# Mutating a helical minibinder against a bacterial YdhG-like protein

The target is a bacterial protein containing a YdhG-like domain, and the sequence used may be just one domain of it. The binding site lay mostly on its β-strands and neighbouring loops, where aromatic side chains mixed with lysines and small polar residues.

Target sequence: MRDYKAKGVDAYIAASPEESRDTLMSLRKIIKSTVPEAKESISWGVPFYKYHGLLGGFSVFKKHATFGLAFALDEKIRDKLEAKGYKTGSKTVQIRFDQAVPAEEIKQILLAKAKINEHNR

Starting binder, 72 residues: MTLEELLQEIRFIRQELAEMLQVMGGFVEDAAEEGDPDEPHLDPEFLRAVLEEAKRDLRERIEEAIRNYLNQ

The binder had two helices joined by a loop. Helix 1 ran across the site, from the target's H52 and G53, past F48, to F61 and H64. The binder's loop lay by target F61, and both helices met target W44.

All structures and outcomes here were computed from models of the interface, and none was measured. Each variant was made from the best design so far, called the template, and compared with it.

## E19→W + E33→Q

With E19→W + E33→Q, computed binding went down. Both mutations removed a salt bridge from helix 1: E19 had paired with the target's K113, and E33 with its K87. The tryptophan kept the contacts with target L54 and A70 and reached F71, while the glutamine only grazed target K87 and Q94. The extra aromatic surface may not have repaid the lost charge pairs, though neither mutation can be blamed individually. The starting design remained the template.

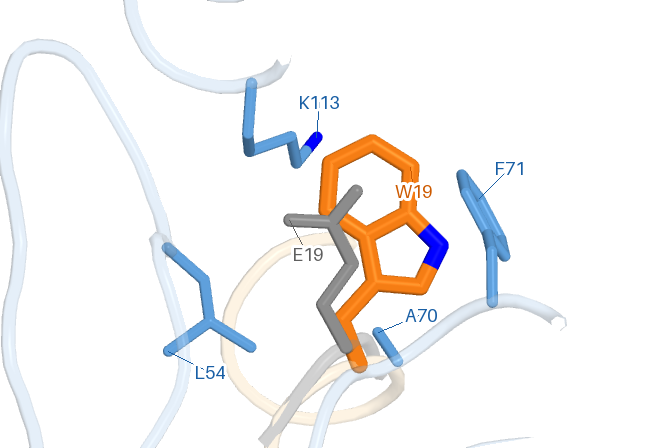
E19→W beside the target's L54, A70, F71 and K113, with the old side chain in gray, the new one in orange and target residues in blue. Here and below, any dashes link polar atoms that lie close in one sampled model; a bond that most other predictions lack is treated as absent in the text.

## D30→V + D43→N

The pair D30→V + D43→N left computed binding about level. In helix 1, D30 had hydrogen-bonded to the target's H64, T66 and Q94 and rested against F61. Valine cannot make those side-chain bonds, and it lay against target F61 and T92 instead. Binder E34 also lost touch with target H64, and loop position 43 had no lasting contact in either form. Nonpolar contact may have offset the missing bonds. Neither mutation was kept.

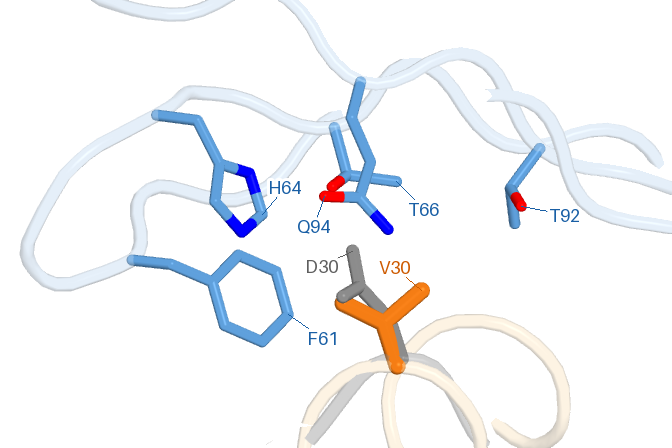
D30→V among target residues F61, H64, T66, T92 and Q94.

## G26→S

G26→S made neither a better nor a poorer predicted binder. Glycine and serine at this helix 1 position both just brushed the target's T92. There were small shifts elsewhere, with binder F27 trading target G68 for V46 and binder E39 forming a salt bridge to target R2. There seemed to be room for a small side chain but little reward for it, so the glycine stayed.

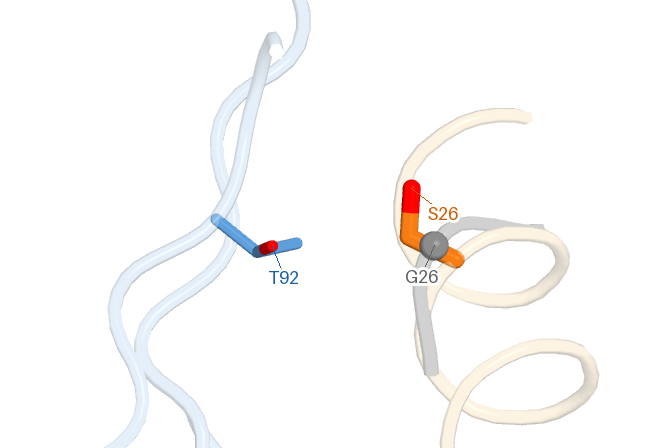
G26→S next to the target's T92.

## L21→I + R61→Y

The variant carrying L21→I + R61→Y was less likely to bind, by the model. Isoleucine at 21 in helix 1 still touched the target's W44, as leucine had. In helix 2, R61 had sat near the positive charge of target K50, and tyrosine removed that pairing while making little contact itself.

Relieving a repulsion would normally help, so the contacts don't explain the drop. The β-branched isoleucine might have suited the helix less well, but that is a guess. The template was unchanged.

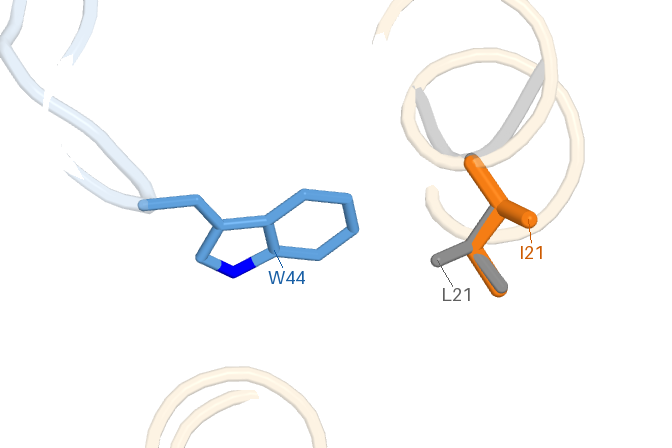
L21→I alongside target W44.

## D30→V + E52→R

D30→V + E52→R gave a better predicted binder. As before, valine exchanged the aspartate's hydrogen bonds for contact with the target's F61 and T92. Position 52 in helix 2 made no persistent contact as glutamate or arginine, and binder E33 lost its salt bridge to target K87.

Since D30→V had been neutral alongside D43→N, it is tempting to credit the arginine, perhaps through helix stability or a less negative net charge. Neither mutation was tested alone, however, so the gain belongs to the pair. Both went into the new template.

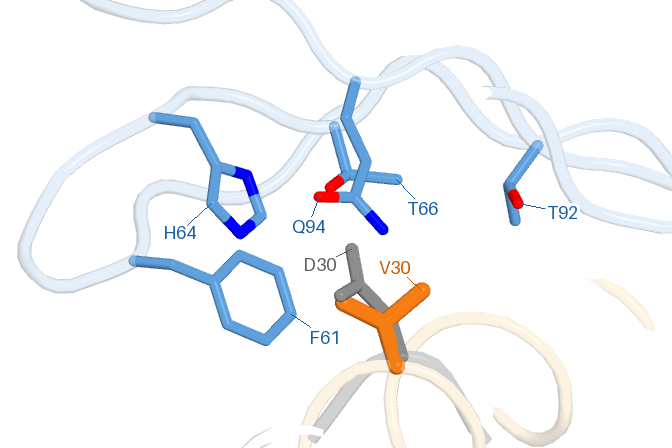
D30→V with the surrounding target residues F61, H64, T66, T92 and Q94.

## E39→D

Computed binding went up with E39→D. The glutamate in the binder's loop had leaned on the target's F61, and the shorter aspartate hardly reached it. Less contact does not explain a gain. Aspartate often suits turns, so it may have favored a useful loop shape while keeping the same charge. D39 joined V30 and R52 in the template.

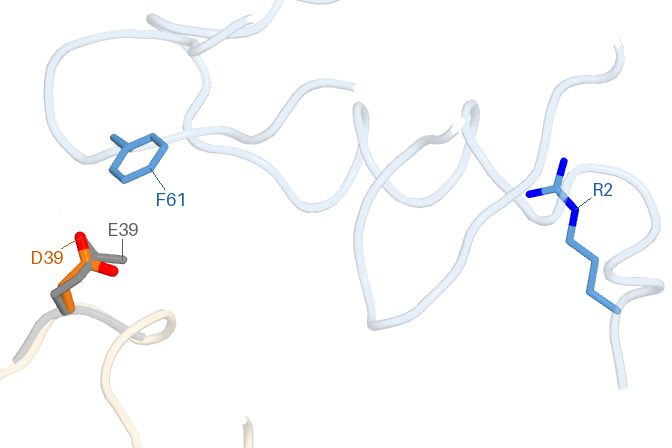
E39→D near the target's R2 and F61.

## E63→A

E63→A made no real difference to computed binding. Neither side chain at this helix 2 position held a contact with the target, so the glutamate appeared dispensable for the interface. The mutation was not carried forward.

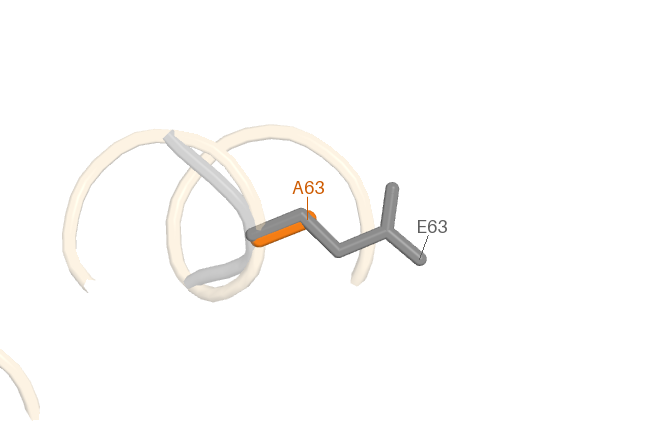
E63→A, with no target residue close enough to be drawn.

## E34→D + A54→S

After E34→D + A54→S, the design was about as likely to bind, by the model. In the template, E34 at the end of helix 1 both hydrogen-bonded to and lay against the target's H64, and aspartate kept only the hydrogen bond. In helix 2, serine at 54 touched target W44 just as alanine had. Added contacts nearby, including binder A31 with target F61, brought no net gain, and the template stood.

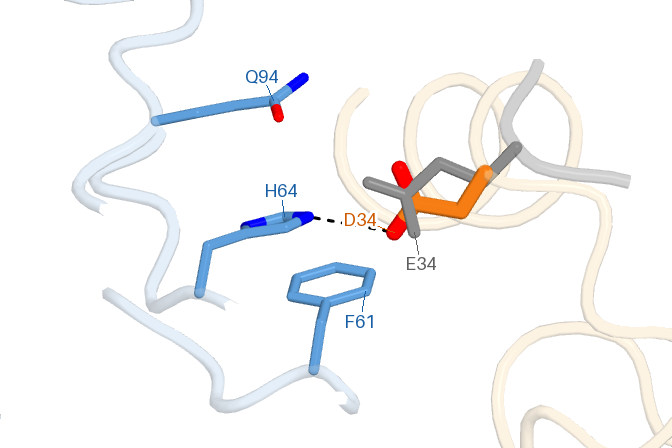
E34→D by target residues F61, H64 and Q94.

## E9→F + M20→Y

E9→F + M20→Y sent computed binding sharply down. Position 9 in helix 1 stayed clear of the target. Further along, M20 had nestled among the target's W44, F48, K50 and L54, and tyrosine lost K50 while picking up S43. Binder E16 also lost its close contact with target K50 and G53, as did binder E53 with target W44.

A rigid ring may have fitted poorly where flexible methionine had lain, although a contribution from F9 cannot be excluded. Both mutations were discarded.

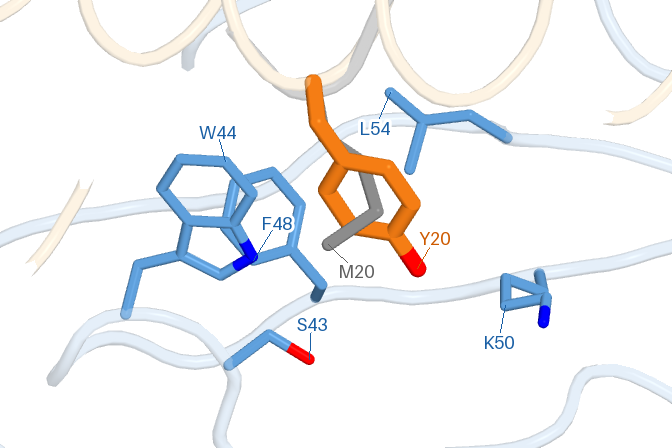
M20→Y among the target's S43, W44, F48, K50 and L54.

## M20→I + M24→V

The combination M20→I + M24→V was a far poorer predicted binder. Isoleucine at 20 kept the target's W44, F48 and L54 but fell short of K50. Valine at 24, one helical turn along, lost the methionine's contact with target W44 and only skimmed F48. Both replacements are shorter and β-branched, so they probably filled this hydrophobic patch less well and may have weakened helix 1. The template kept both methionines.

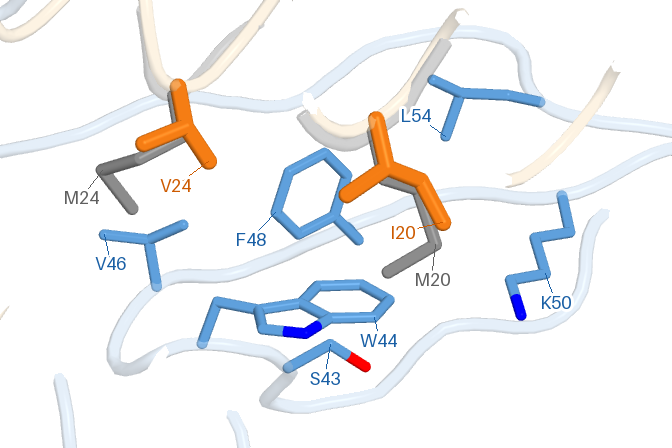
M20→I + M24→V facing target S43, W44, V46, F48, K50 and L54.

## A54→S

On its own, A54→S left computed binding essentially unchanged. The helix 2 serine sat against the target's W44 as alanine did, suggesting that a small side chain worked here with or without a hydroxyl. This also implied that E34→D had been roughly neutral in the earlier pair. The alanine was retained.

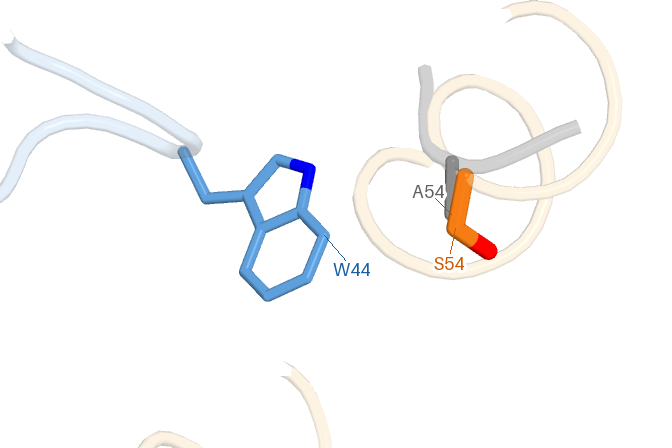
A54→S against the target's W44.

## L21→M

L21→M was no more and no less likely to bind, by the model. Methionine preserved the helix 1 contact with the target's W44, and binder E53 gained a hydrogen bond to that tryptophan's backbone. Leucine and methionine are both hydrophobic and comfortable in helices, which may be why they were interchangeable here. L21 stayed in the template.

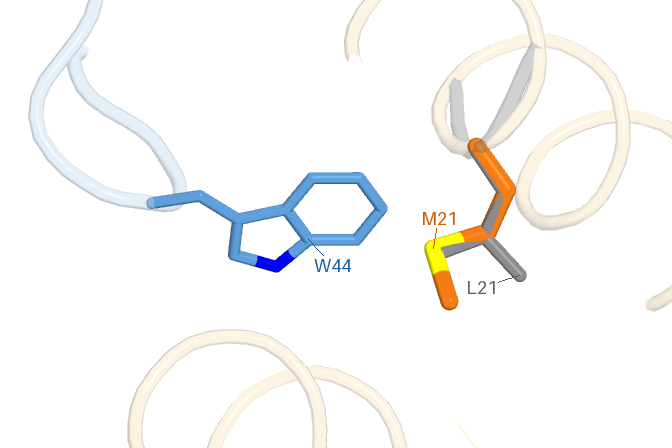
L21→M beside target W44.

## M20→L

With M20→L alone, computed binding went down. Leucine still met the target's W44, F48 and L54 but missed K50, and binder E16 lost contact with target G53.

Tyrosine, isoleucine and leucine had now all failed to keep the K50 contact. The likely lesson is that methionine's long, unbranched chain could span the aromatic rings and the lysine's aliphatic stem together. Because this was a single mutation, it tied a loss directly to position 20. M20 was kept.

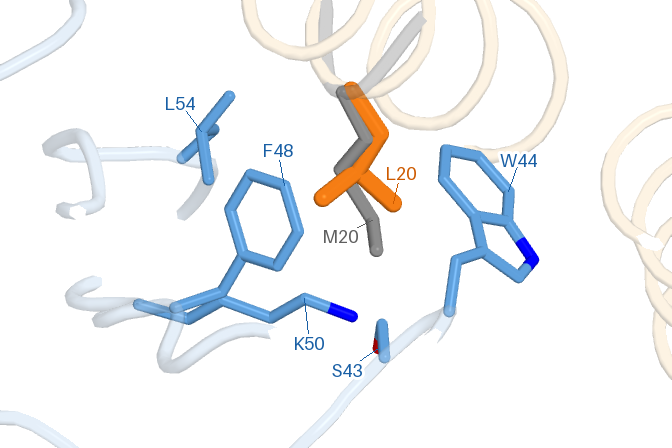
M20→L surrounded by target residues S43, W44, F48, K50 and L54.

## L17→N + P40→K

Computed binding held roughly steady with L17→N + P40→K. Asparagine at 17 in helix 1 still touched the target's W44 despite being polar. In the loop, proline had made no stable contact, and lysine only grazed target Y12, S59 and V60. Binder E16 again lost target G53, so that contact alone probably did not account for the drops seen with mutations at 20. The pair was not adopted.

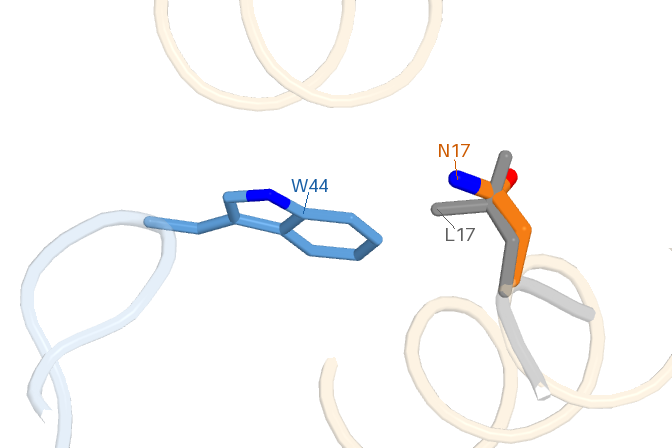
L17→N next to the target's W44.

## E34→D + H41→F

E34→D + H41→F produced a comparable predicted binder. The aspartate kept both the hydrogen bond and the close contact with the target's H64. In the loop, H41 had hydrogen-bonded to target S59 and lain against F61, whereas phenylalanine touched both without the bond. Binder E33 also regained its salt bridge to target K87. Either ring seemed acceptable at 41, though that regained charge pair could have masked a cost. The template did not change.

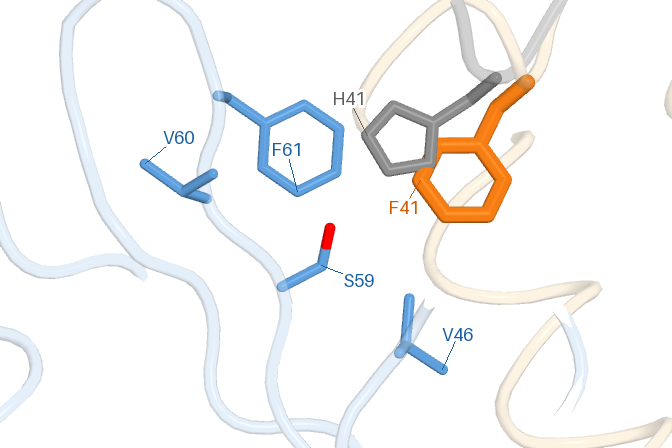
H41→F by the target's V46, S59, V60 and F61.

## V50→S + R61→K

The helix 2 pair V50→S + R61→K was less likely to bind, by the model. Serine at 50 still touched the target's W44 and added a backbone hydrogen bond to it. Lysine at 61 stayed near target K50, leaving the two positive charges side by side. Meanwhile, binder Q22 lost its hydrogen bond to target K91, and binder E16 its contact with target G53.

Less hydrophobic cover on the tryptophan could explain the drop. So could losing the arginine, since both variants that replaced R61 fared worse. Neither mutation was kept.

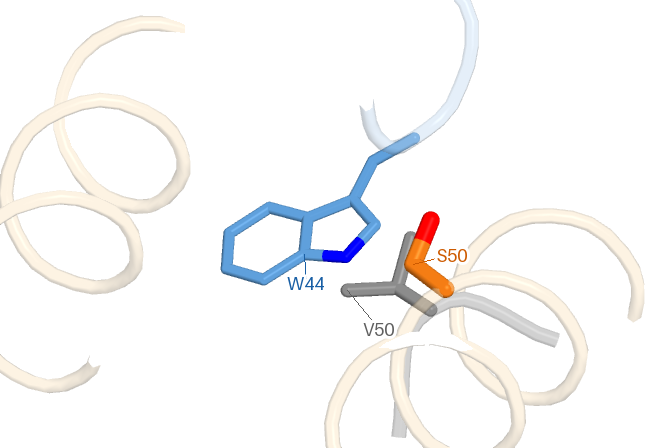
V50→S against target W44.

## E19→D + E34→D

E19→D + E34→D barely moved computed binding. Aspartate at 19 in helix 1 kept the target's L54 and A70 but lost the salt bridge to K113, and aspartate at 34 kept the hydrogen bond to target H64. The K113 bridge thus appeared dispensable. The earlier drop with E19→W + E33→Q may have owed more to bulk, lost negative charge or the mutation at 33. The template stayed as it was.

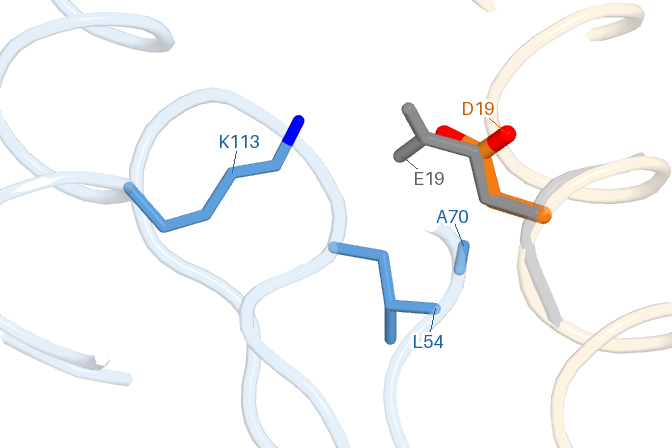
E19→D near the target's L54, A70 and K113.

## The final design

The best design carried D30→V + E39→D + E52→R. It was a better predicted binder than the start, and its interface was modelled with confidence.

Final sequence: MTLEELLQEIRFIRQELAEMLQVMGGFVEVAAEEGDPDDPHLDPEFLRAVLREAKRDLRERIEEAIRNYLNQ

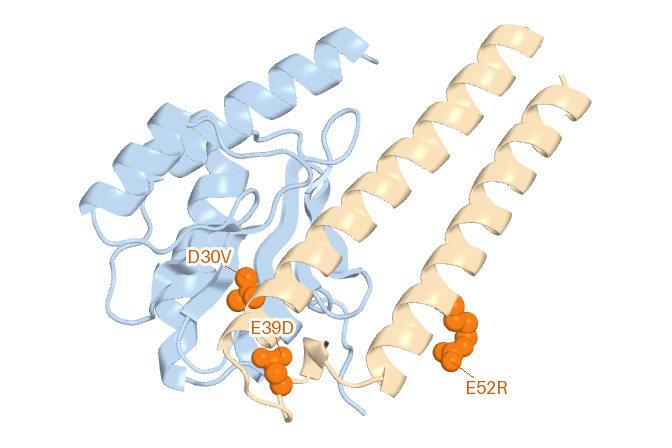
The final complex, with the target in pale blue, the binder in pale orange and the side chains that differ from the start as orange spheres.

## What this target wants from a binder

The predictions favored a helix laying hydrophobic side chains across the target's W44, F48 and L54. Methionine at binder position 20 was the clearest preference, and it was the only residue tried there that also reached target K50. Binder M24 sat beside it on target W44, while V23 and F27 covered the strands around target G68. Those last two were never mutated, nor was E16, which formed a salt bridge with target K50, so their importance was inferred from contacts alone.

Around target W44, the model accepted leucine or methionine at binder position 21, alanine or serine at 54, and asparagine at 17 within a pair. Near target F61 and H64, it favored aspartate over glutamate at binder position 39, and tolerated either acid at 34 and either histidine or phenylalanine at 41. Valine at 30 was favored in combination with arginine at 52.

The predictions argued most directly against replacing M20 with a branched side chain, and an aromatic one also fared badly within a pair. With less certainty, since these came in pairs too, they disfavored shortening M24, tryptophan at 19, isoleucine at 21, serine at 50 and replacing R61. Extra contacts or hydrogen bonds did not reliably raise computed binding.